# Fitting a minibinder to an arginine-rich surface

The binder covers a largely helical surface on an ACT domain-containing protein from Actinomycetes. Arginines dominate this surface, interspersed with smaller residues such as valine, proline, alanine and serine.

Target sequence: MGAAFHRVEVSVSDPGEMRSLREHLRRVPGVEVTQIPGTPADGELGVWDVLQVVAAGSGALAVAARSLPAFIRSRRSNVSVTVETTNRTVTITVDNVDDAMPIVEKALDA

Starting minibinder, 86 residues: SDELVDEVIDLISEFYPEEMGNEEIREELRENIEEAKEEYDDPALFVINVMAHIDNVFEYYLGEIFDDDEKVEALMEKIREAAEAN

The structures are computed, and every statement about binding is a prediction drawn from a modeled interface, with nothing measured.

The site comprises two stretches of the target, R19 to P29 and V63 to R76. The binder's fourth helix supplies most of the contacts, helped by its third and fifth helices and adjoining loops. Each mutant carries replacements in the binder and is compared with the baseline, the best design up to that point.

## D55E and L62F

What comes of a longer acid at 55 and an aromatic ring at 62, both in helix 4? The pair is predicted to impair binding and is dropped. E55 keeps the aspartate's salt bridge to target R27 and adds target R19, which binder E64 also reaches. Position 62 makes no lasting contact either way. Meanwhile, binder I65 loses target R19 and binder D69 loses target R26, so new salt bridges alone are a poor guide.

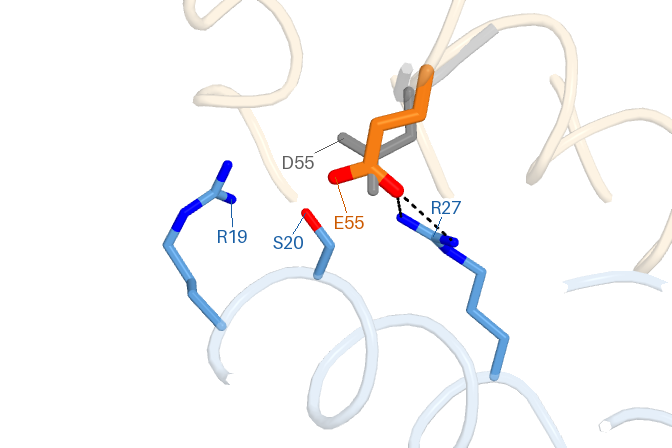
D55E beside target R19, S20 and R27, with the old side chain gray, the new one orange and target residues blue. The close-ups each come from a single predicted structure, whose polar contacts are dashed; the text follows the consensus of the predictions, so the two can differ.

## A44L

Does it matter whether helix 4 has alanine or leucine at 44? Leucine is predicted to improve binding, and A44L enters the baseline. Alanine has no stable partner, whereas leucine rests against target P29 and V63. Covering these nonpolar side chains plausibly outweighs the contacts lost between binder N56 and target R75 and between binder D69 and target R26.

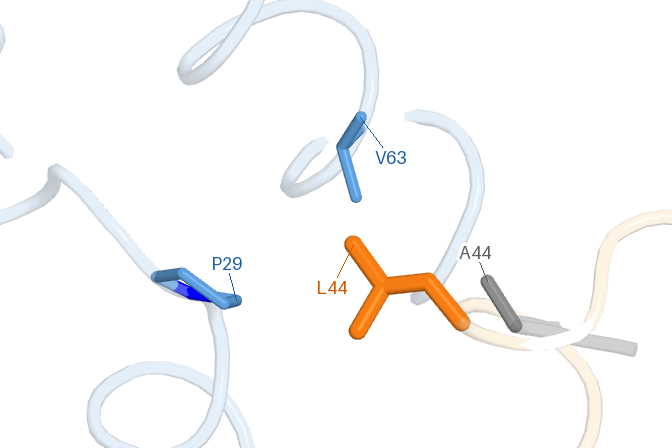
A44L with target P29 and V63.

## N49S and M76Q

How does the binder fare with serine at 49 in helix 4 and glutamine at 76 in helix 5? Predicted binding improves, and both are carried forward. N49 lies against target A70, which the smaller serine only grazes. M76 leans on target R27, while glutamine's amide forms a hydrogen bond to that residue's backbone. Less crowding or the new bond could be responsible; this mutant cannot separate them.

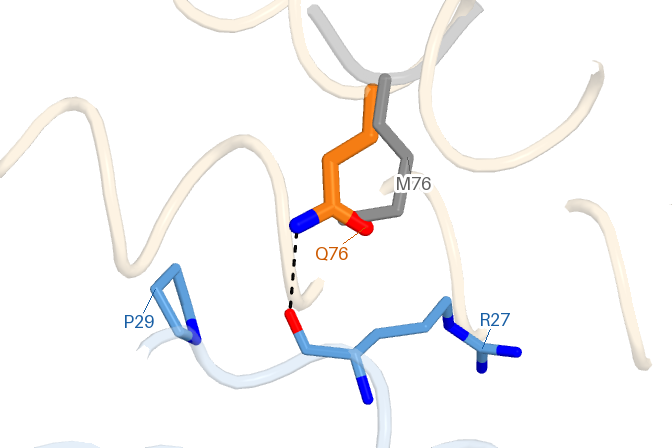
M76Q with target R27 and P29.

## E59D and Y61T

What if two helix 4 side chains shrink, through E59D and Y61T? This is predicted to impair binding, so the baseline stands. E59 forms salt bridges with target R19 and R75 and a hydrogen bond with target S20. Aspartate keeps the charge but holds none of these partners, probably because it is a carbon shorter. T61 loses tyrosine's faint contact with target R76, and binder D55 switches from target R19 to R75.

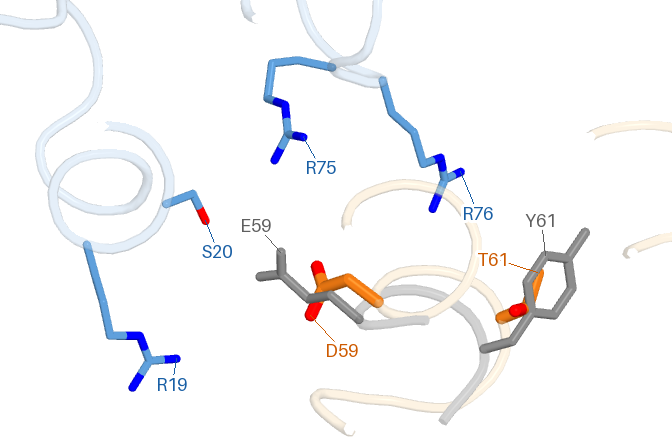
E59D and Y61T with target R19, S20, R75 and R76.

## F66Y and Q76M

What happens when loop residue 66 becomes tyrosine and 76 returns to methionine? Predicted binding is about the same, and neither is kept. Y66 loses phenylalanine's glancing contact with target R27, and M76 trades the backbone hydrogen bond for packing against that arginine. The bond therefore looks dispensable, which hints that N49S matters in the earlier gain, though F66Y clouds the comparison.

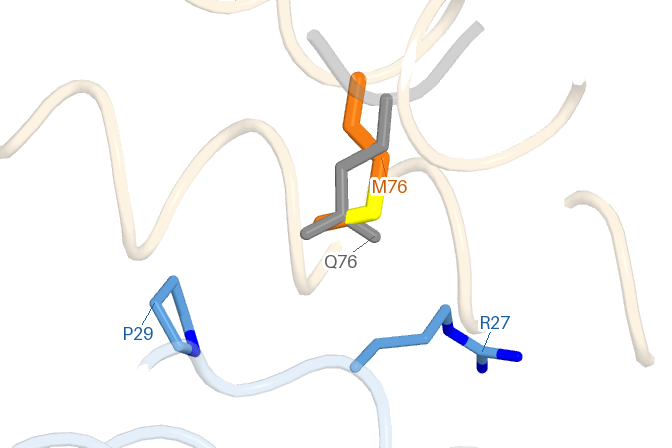
Q76M with target R27 and P29.

## E28A and L45A

What is the effect of alanines at 28 in helix 3 and 45 in helix 4? They are predicted to impair binding severely and are discarded. In the baseline, binder E28 pairs with target R76, and binder L45 nestles against target V63, R66 and S67. Alanine offers neither the charge nor the bulk. The mutant cannot be placed reliably on the target, so its contacts, and each replacement's share of the loss, are unknown.

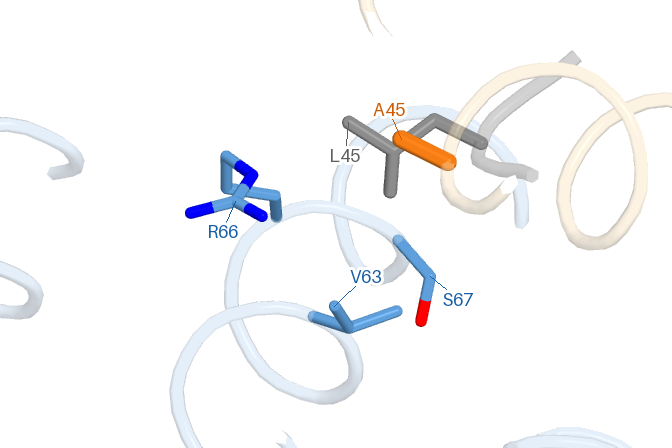
L45A with target V63, R66 and S67.

## Y60W and F66D

How do tryptophan at 60 in helix 4 and aspartate at loop position 66 compare with the baseline? Together they are predicted to impair binding, and neither stays. Tryptophan lies against target R76 just as tyrosine does. D66 gives up a light touch on target R27, and binder D55 loses its salt bridge to target R19. That bridge also disappears in the neutral F66Y and Q76M mutant, so the contacts leave this result largely unexplained.

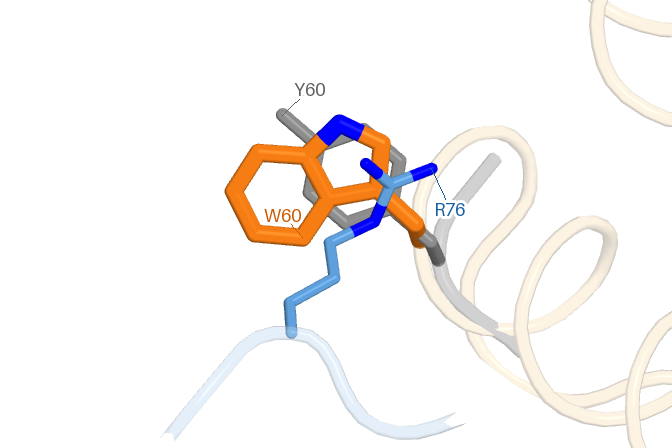
Y60W with target R76.

## L45I and M51W

What follows from isoleucine at 45 and tryptophan at 51 along helix 4? Predicted binding is greatly impaired, and the baseline is retained. I45 still meets target V63 and R66 but loses target S67, while W51 keeps methionine's contact with target R27. Binder D42 gains a salt bridge to target R66 as binder D55 loses target R19. Isoleucine's branch near the backbone may fit poorly, or tryptophan may be too bulky.

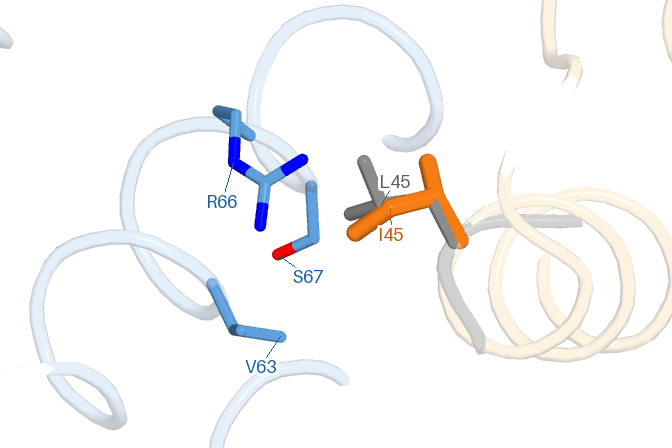
L45I with target V63, R66 and S67.

## L45V and Y60L

And if helix 4 takes valine at 45 with leucine at 60? This mutant is predicted to impair binding sharply and is set aside. Of L45's target partners V63, R66 and S67, valine retains only R66. L60 keeps tyrosine's contact with target R76, but binder E59 loses its bridge to target R75. New contacts from binder D42 and I48 evidently do not compensate. Position 45 seems to need reach, although the missing ring at 60 may also contribute.

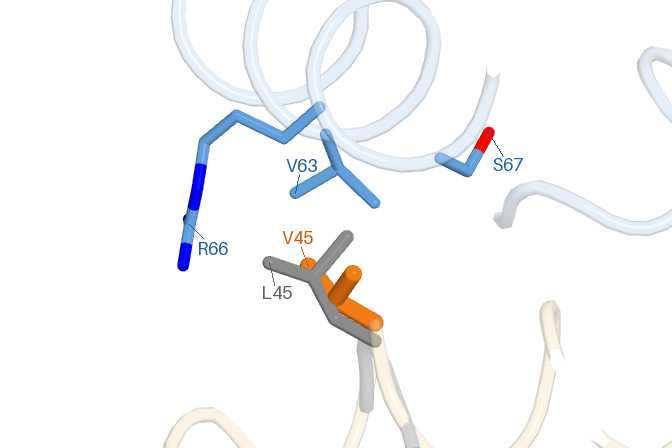
L45V with target V63, R66 and S67.

## S49V and E59W

What do two more hydrophobic residues, V49 and W59, do in helix 4? They are predicted to impair binding by a wide margin and are not adopted. Valine sits more firmly against target A70 than serine does, and the backbone of binder A52 gains a hydrogen bond to target R75. Tryptophan, however, forfeits glutamate's polar links to target R19, S20 and R75. That loss is a plausible cause, as is added bulk at 49.

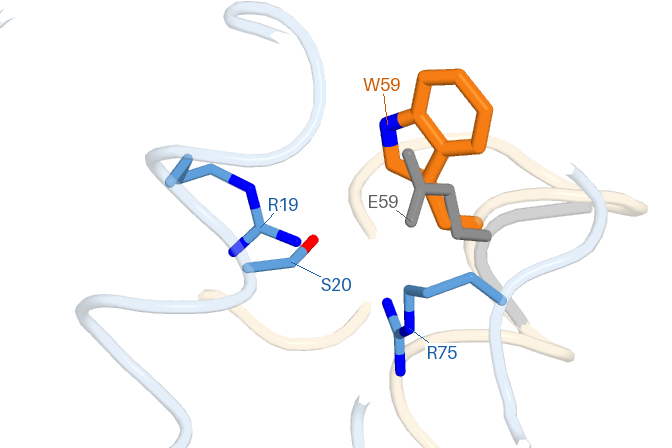
E59W with target R19, S20 and R75.

## E7Q and I48L

Where do glutamine at 7 in helix 1 and leucine at 48 in helix 4 lead? The pair is predicted to improve binding and joins the baseline. Position 7 has no persistent contact before or after. I48 touches target V28, whereas L48 spreads across target R27, V28 and S67, linking both stretches of the site. Moving the branch outward may give a closer fit, though an effect of removing E7's charge cannot be excluded.

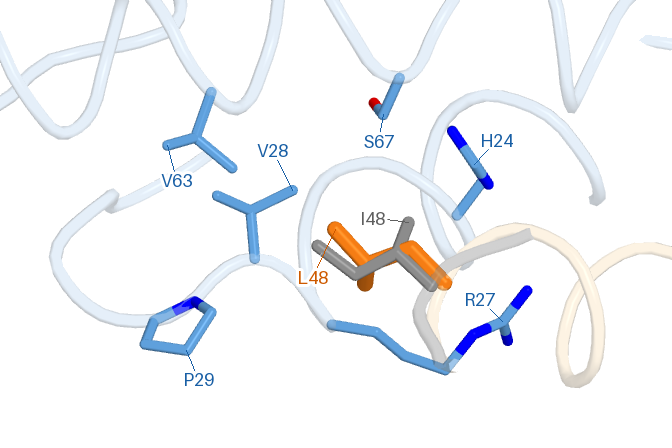
I48L with target H24, R27, V28, P29, V63 and S67.

## V57E and E59M

What if V57E and E59M move a glutamate along helix 4? Predicted binding hardly shifts, and the baseline remains. M59 loses the salt bridges to target R19 and R75, while E57 turns valine's marginal contact with target R76 into a salt bridge. Binder E28 loses that same arginine, but binder D55 and the A52 backbone pick up target R75. Such rearrangements may make up for the missing E59.

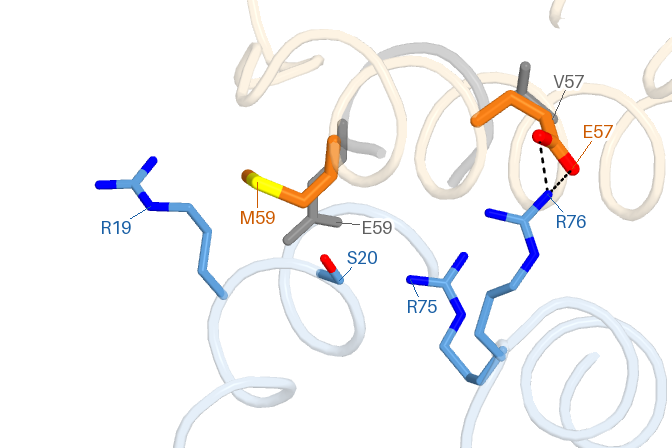
E59M and V57E with target R19, S20, R75 and R76.

## E28D and H53N

Does anything change with aspartate at 28 in helix 3 and asparagine at 53 in helix 4? Binding is predicted to stay level, and neither is carried forward. D28 preserves the salt bridge to target R76, and N53 rests on target S74 as histidine does. Here a shorter acid appears sufficient to reach its partner, in contrast to position 59.

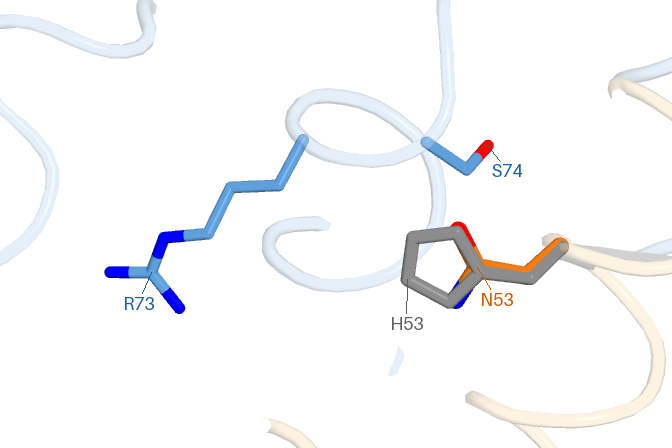
H53N with target R73 and S74.

## E39L and L45Y

How do leucine at 39 in helix 3 and tyrosine at 45 in helix 4 perform? They leave predicted binding much as it is, so the baseline holds. L39 loses glutamate's salt bridge and only brushes target R73. Y45 keeps leucine's current partners, target R66 and S67, and adds target V63. A large ring apparently fits here, although a gain at one position could mask a loss at the other.

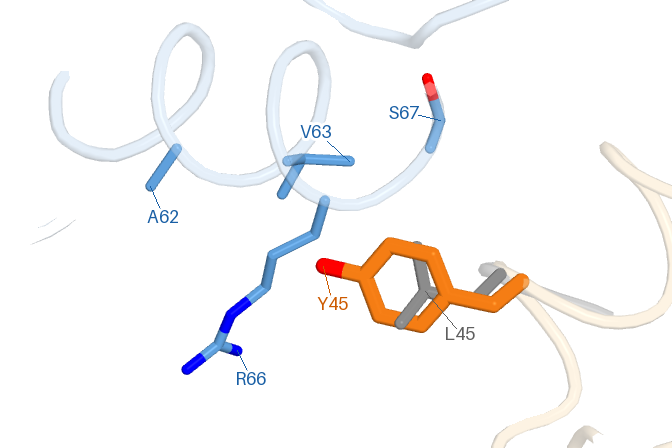
L45Y with target A62, V63, R66 and S67.

## L44K and Y60F

What results from lysine at 44 and phenylalanine at 60 in helix 4? No clear change in binding is predicted, and neither is retained. K44 loses target P29 and only skims target V63, while F60 still lies against target R76, suggesting that tyrosine's hydroxyl is unnecessary. Given the benefit of A44L, tolerance of lysine is not well explained, though a new hydrogen bond from binder Y40 to the backbone of target A70 may help.

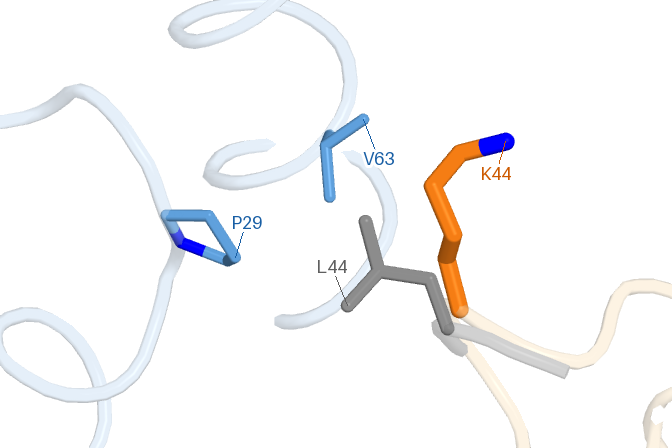
L44K with target P29 and V63.

## E27S

Does serine in place of glutamate at 27 in helix 3 make a difference? Predicted binding is essentially unchanged, and the baseline keeps E27. Neither side chain engages the target consistently. Elsewhere, binder D69 gains a salt bridge to target R26 and binder Q76 loses its packing against target R27. An acid without a partner seems to add little, even against so basic a surface.

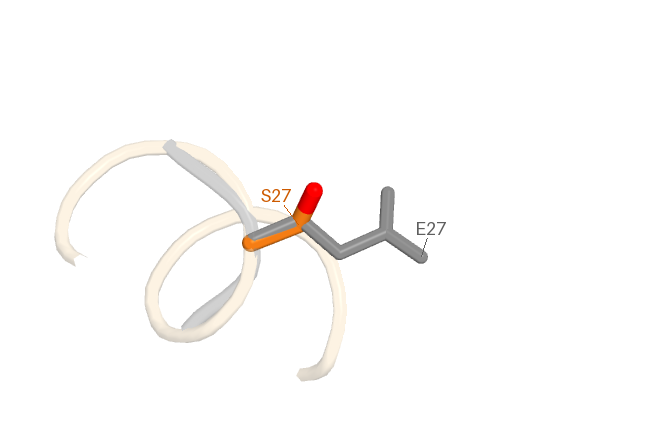
E27S, with no target residue near enough to be drawn.

## N56D and F66L

What about aspartate at 56 in helix 4 with leucine at loop position 66? The mutant is predicted to bind about as well as the baseline and is not taken up. N56 touches target S74 and hydrogen-bonds to its backbone. D56 keeps the touch but exchanges the bond for salt bridges to target R75 and R76. L66, like phenylalanine, scarcely meets target R27. The lost bond and the cost of stripping water from charges may cancel the new attraction.

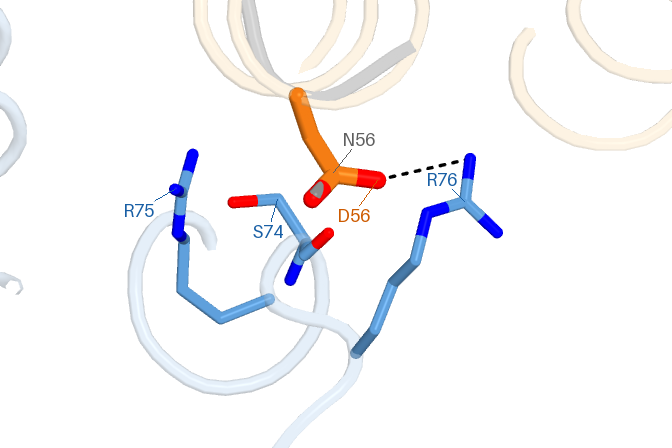
N56D with target S74, R75 and R76.

## Y60W and F66E

How does tryptophan at 60 in helix 4 fare alongside glutamate at loop position 66? The predicted effect on binding is neutral, and the baseline stays. W60 maintains the contact with target R76, and E66 loses a slight one with target R27. Tryptophan can thus be tolerated, which casts suspicion on aspartate in the Y60W and F66D mutant, although the two baselines differ.

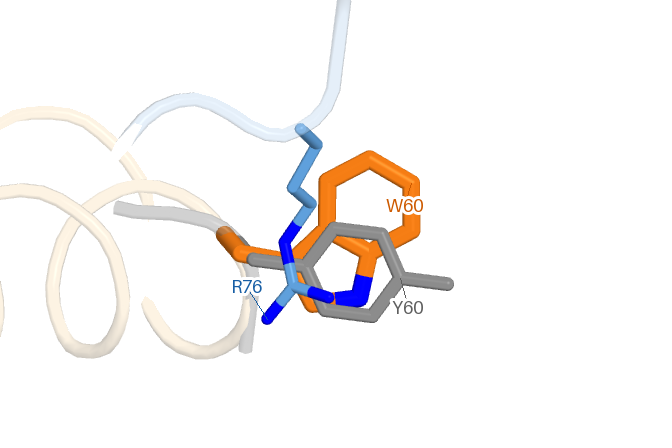
Y60W with target R76.

## The design with E7Q, A44L, I48L, N49S and M76Q

The best design overall is the E7Q and I48L mutant, which inherits A44L, N49S and M76Q. Together these replacements are predicted to improve binding greatly over the start, and the interface is modeled with confidence.

Final sequence: SDELVDQVIDLISEFYPEEMGNEEIREELRENIEEAKEEYDDPLLFVLSVMAHIDNVFEYYLGEIFDDDEKVEALQEKIREAAEAN

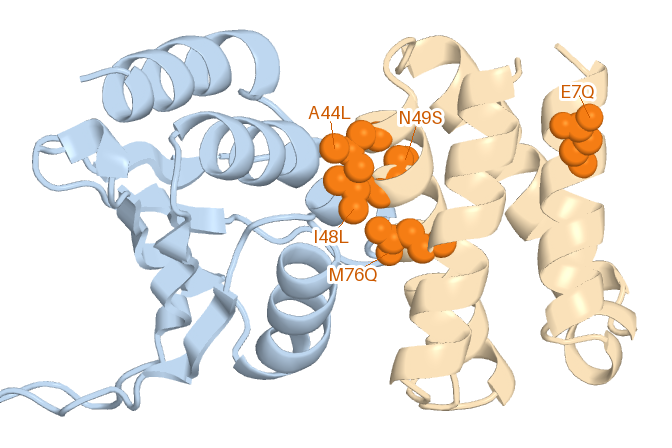
The final complex, with the target pale blue, the binder pale orange and side chains that differ from the start as orange spheres.

## What this target wants from a binder

The predictions favor a nonpolar cluster on binder helix 4: L44 against target P29 and V63, L45 against target R66 and S67, and L48 across target R27, V28 and S67. Only the benefit of L44 is isolated. Position 45 accepts leucine or tyrosine, while alanine, valine and isoleucine are best avoided, since each appears, with a second replacement, in a mutant with a large predicted loss.

Around this cluster, the predictions favor acids that reach arginines: binder E28 to target R76, binder E39 to target R73, binder D55 to target R19, and binder E59 to target R19 and R75. Avoid shortening or removing E59 without compensation nearby, and do not expect extra salt bridges to guarantee a gain.

The favored design also has a small residue at 49, an aromatic ring at 60 against target R76, binder H53 and N56 at target S74, and binder M51 and Q76 at target R27. Several of these tolerate alternatives, but tryptophan at 51 and aspartate at 66 deserve caution. Despite the target's strong positive charge, the predicted gains all come with well-placed uncharged side chains.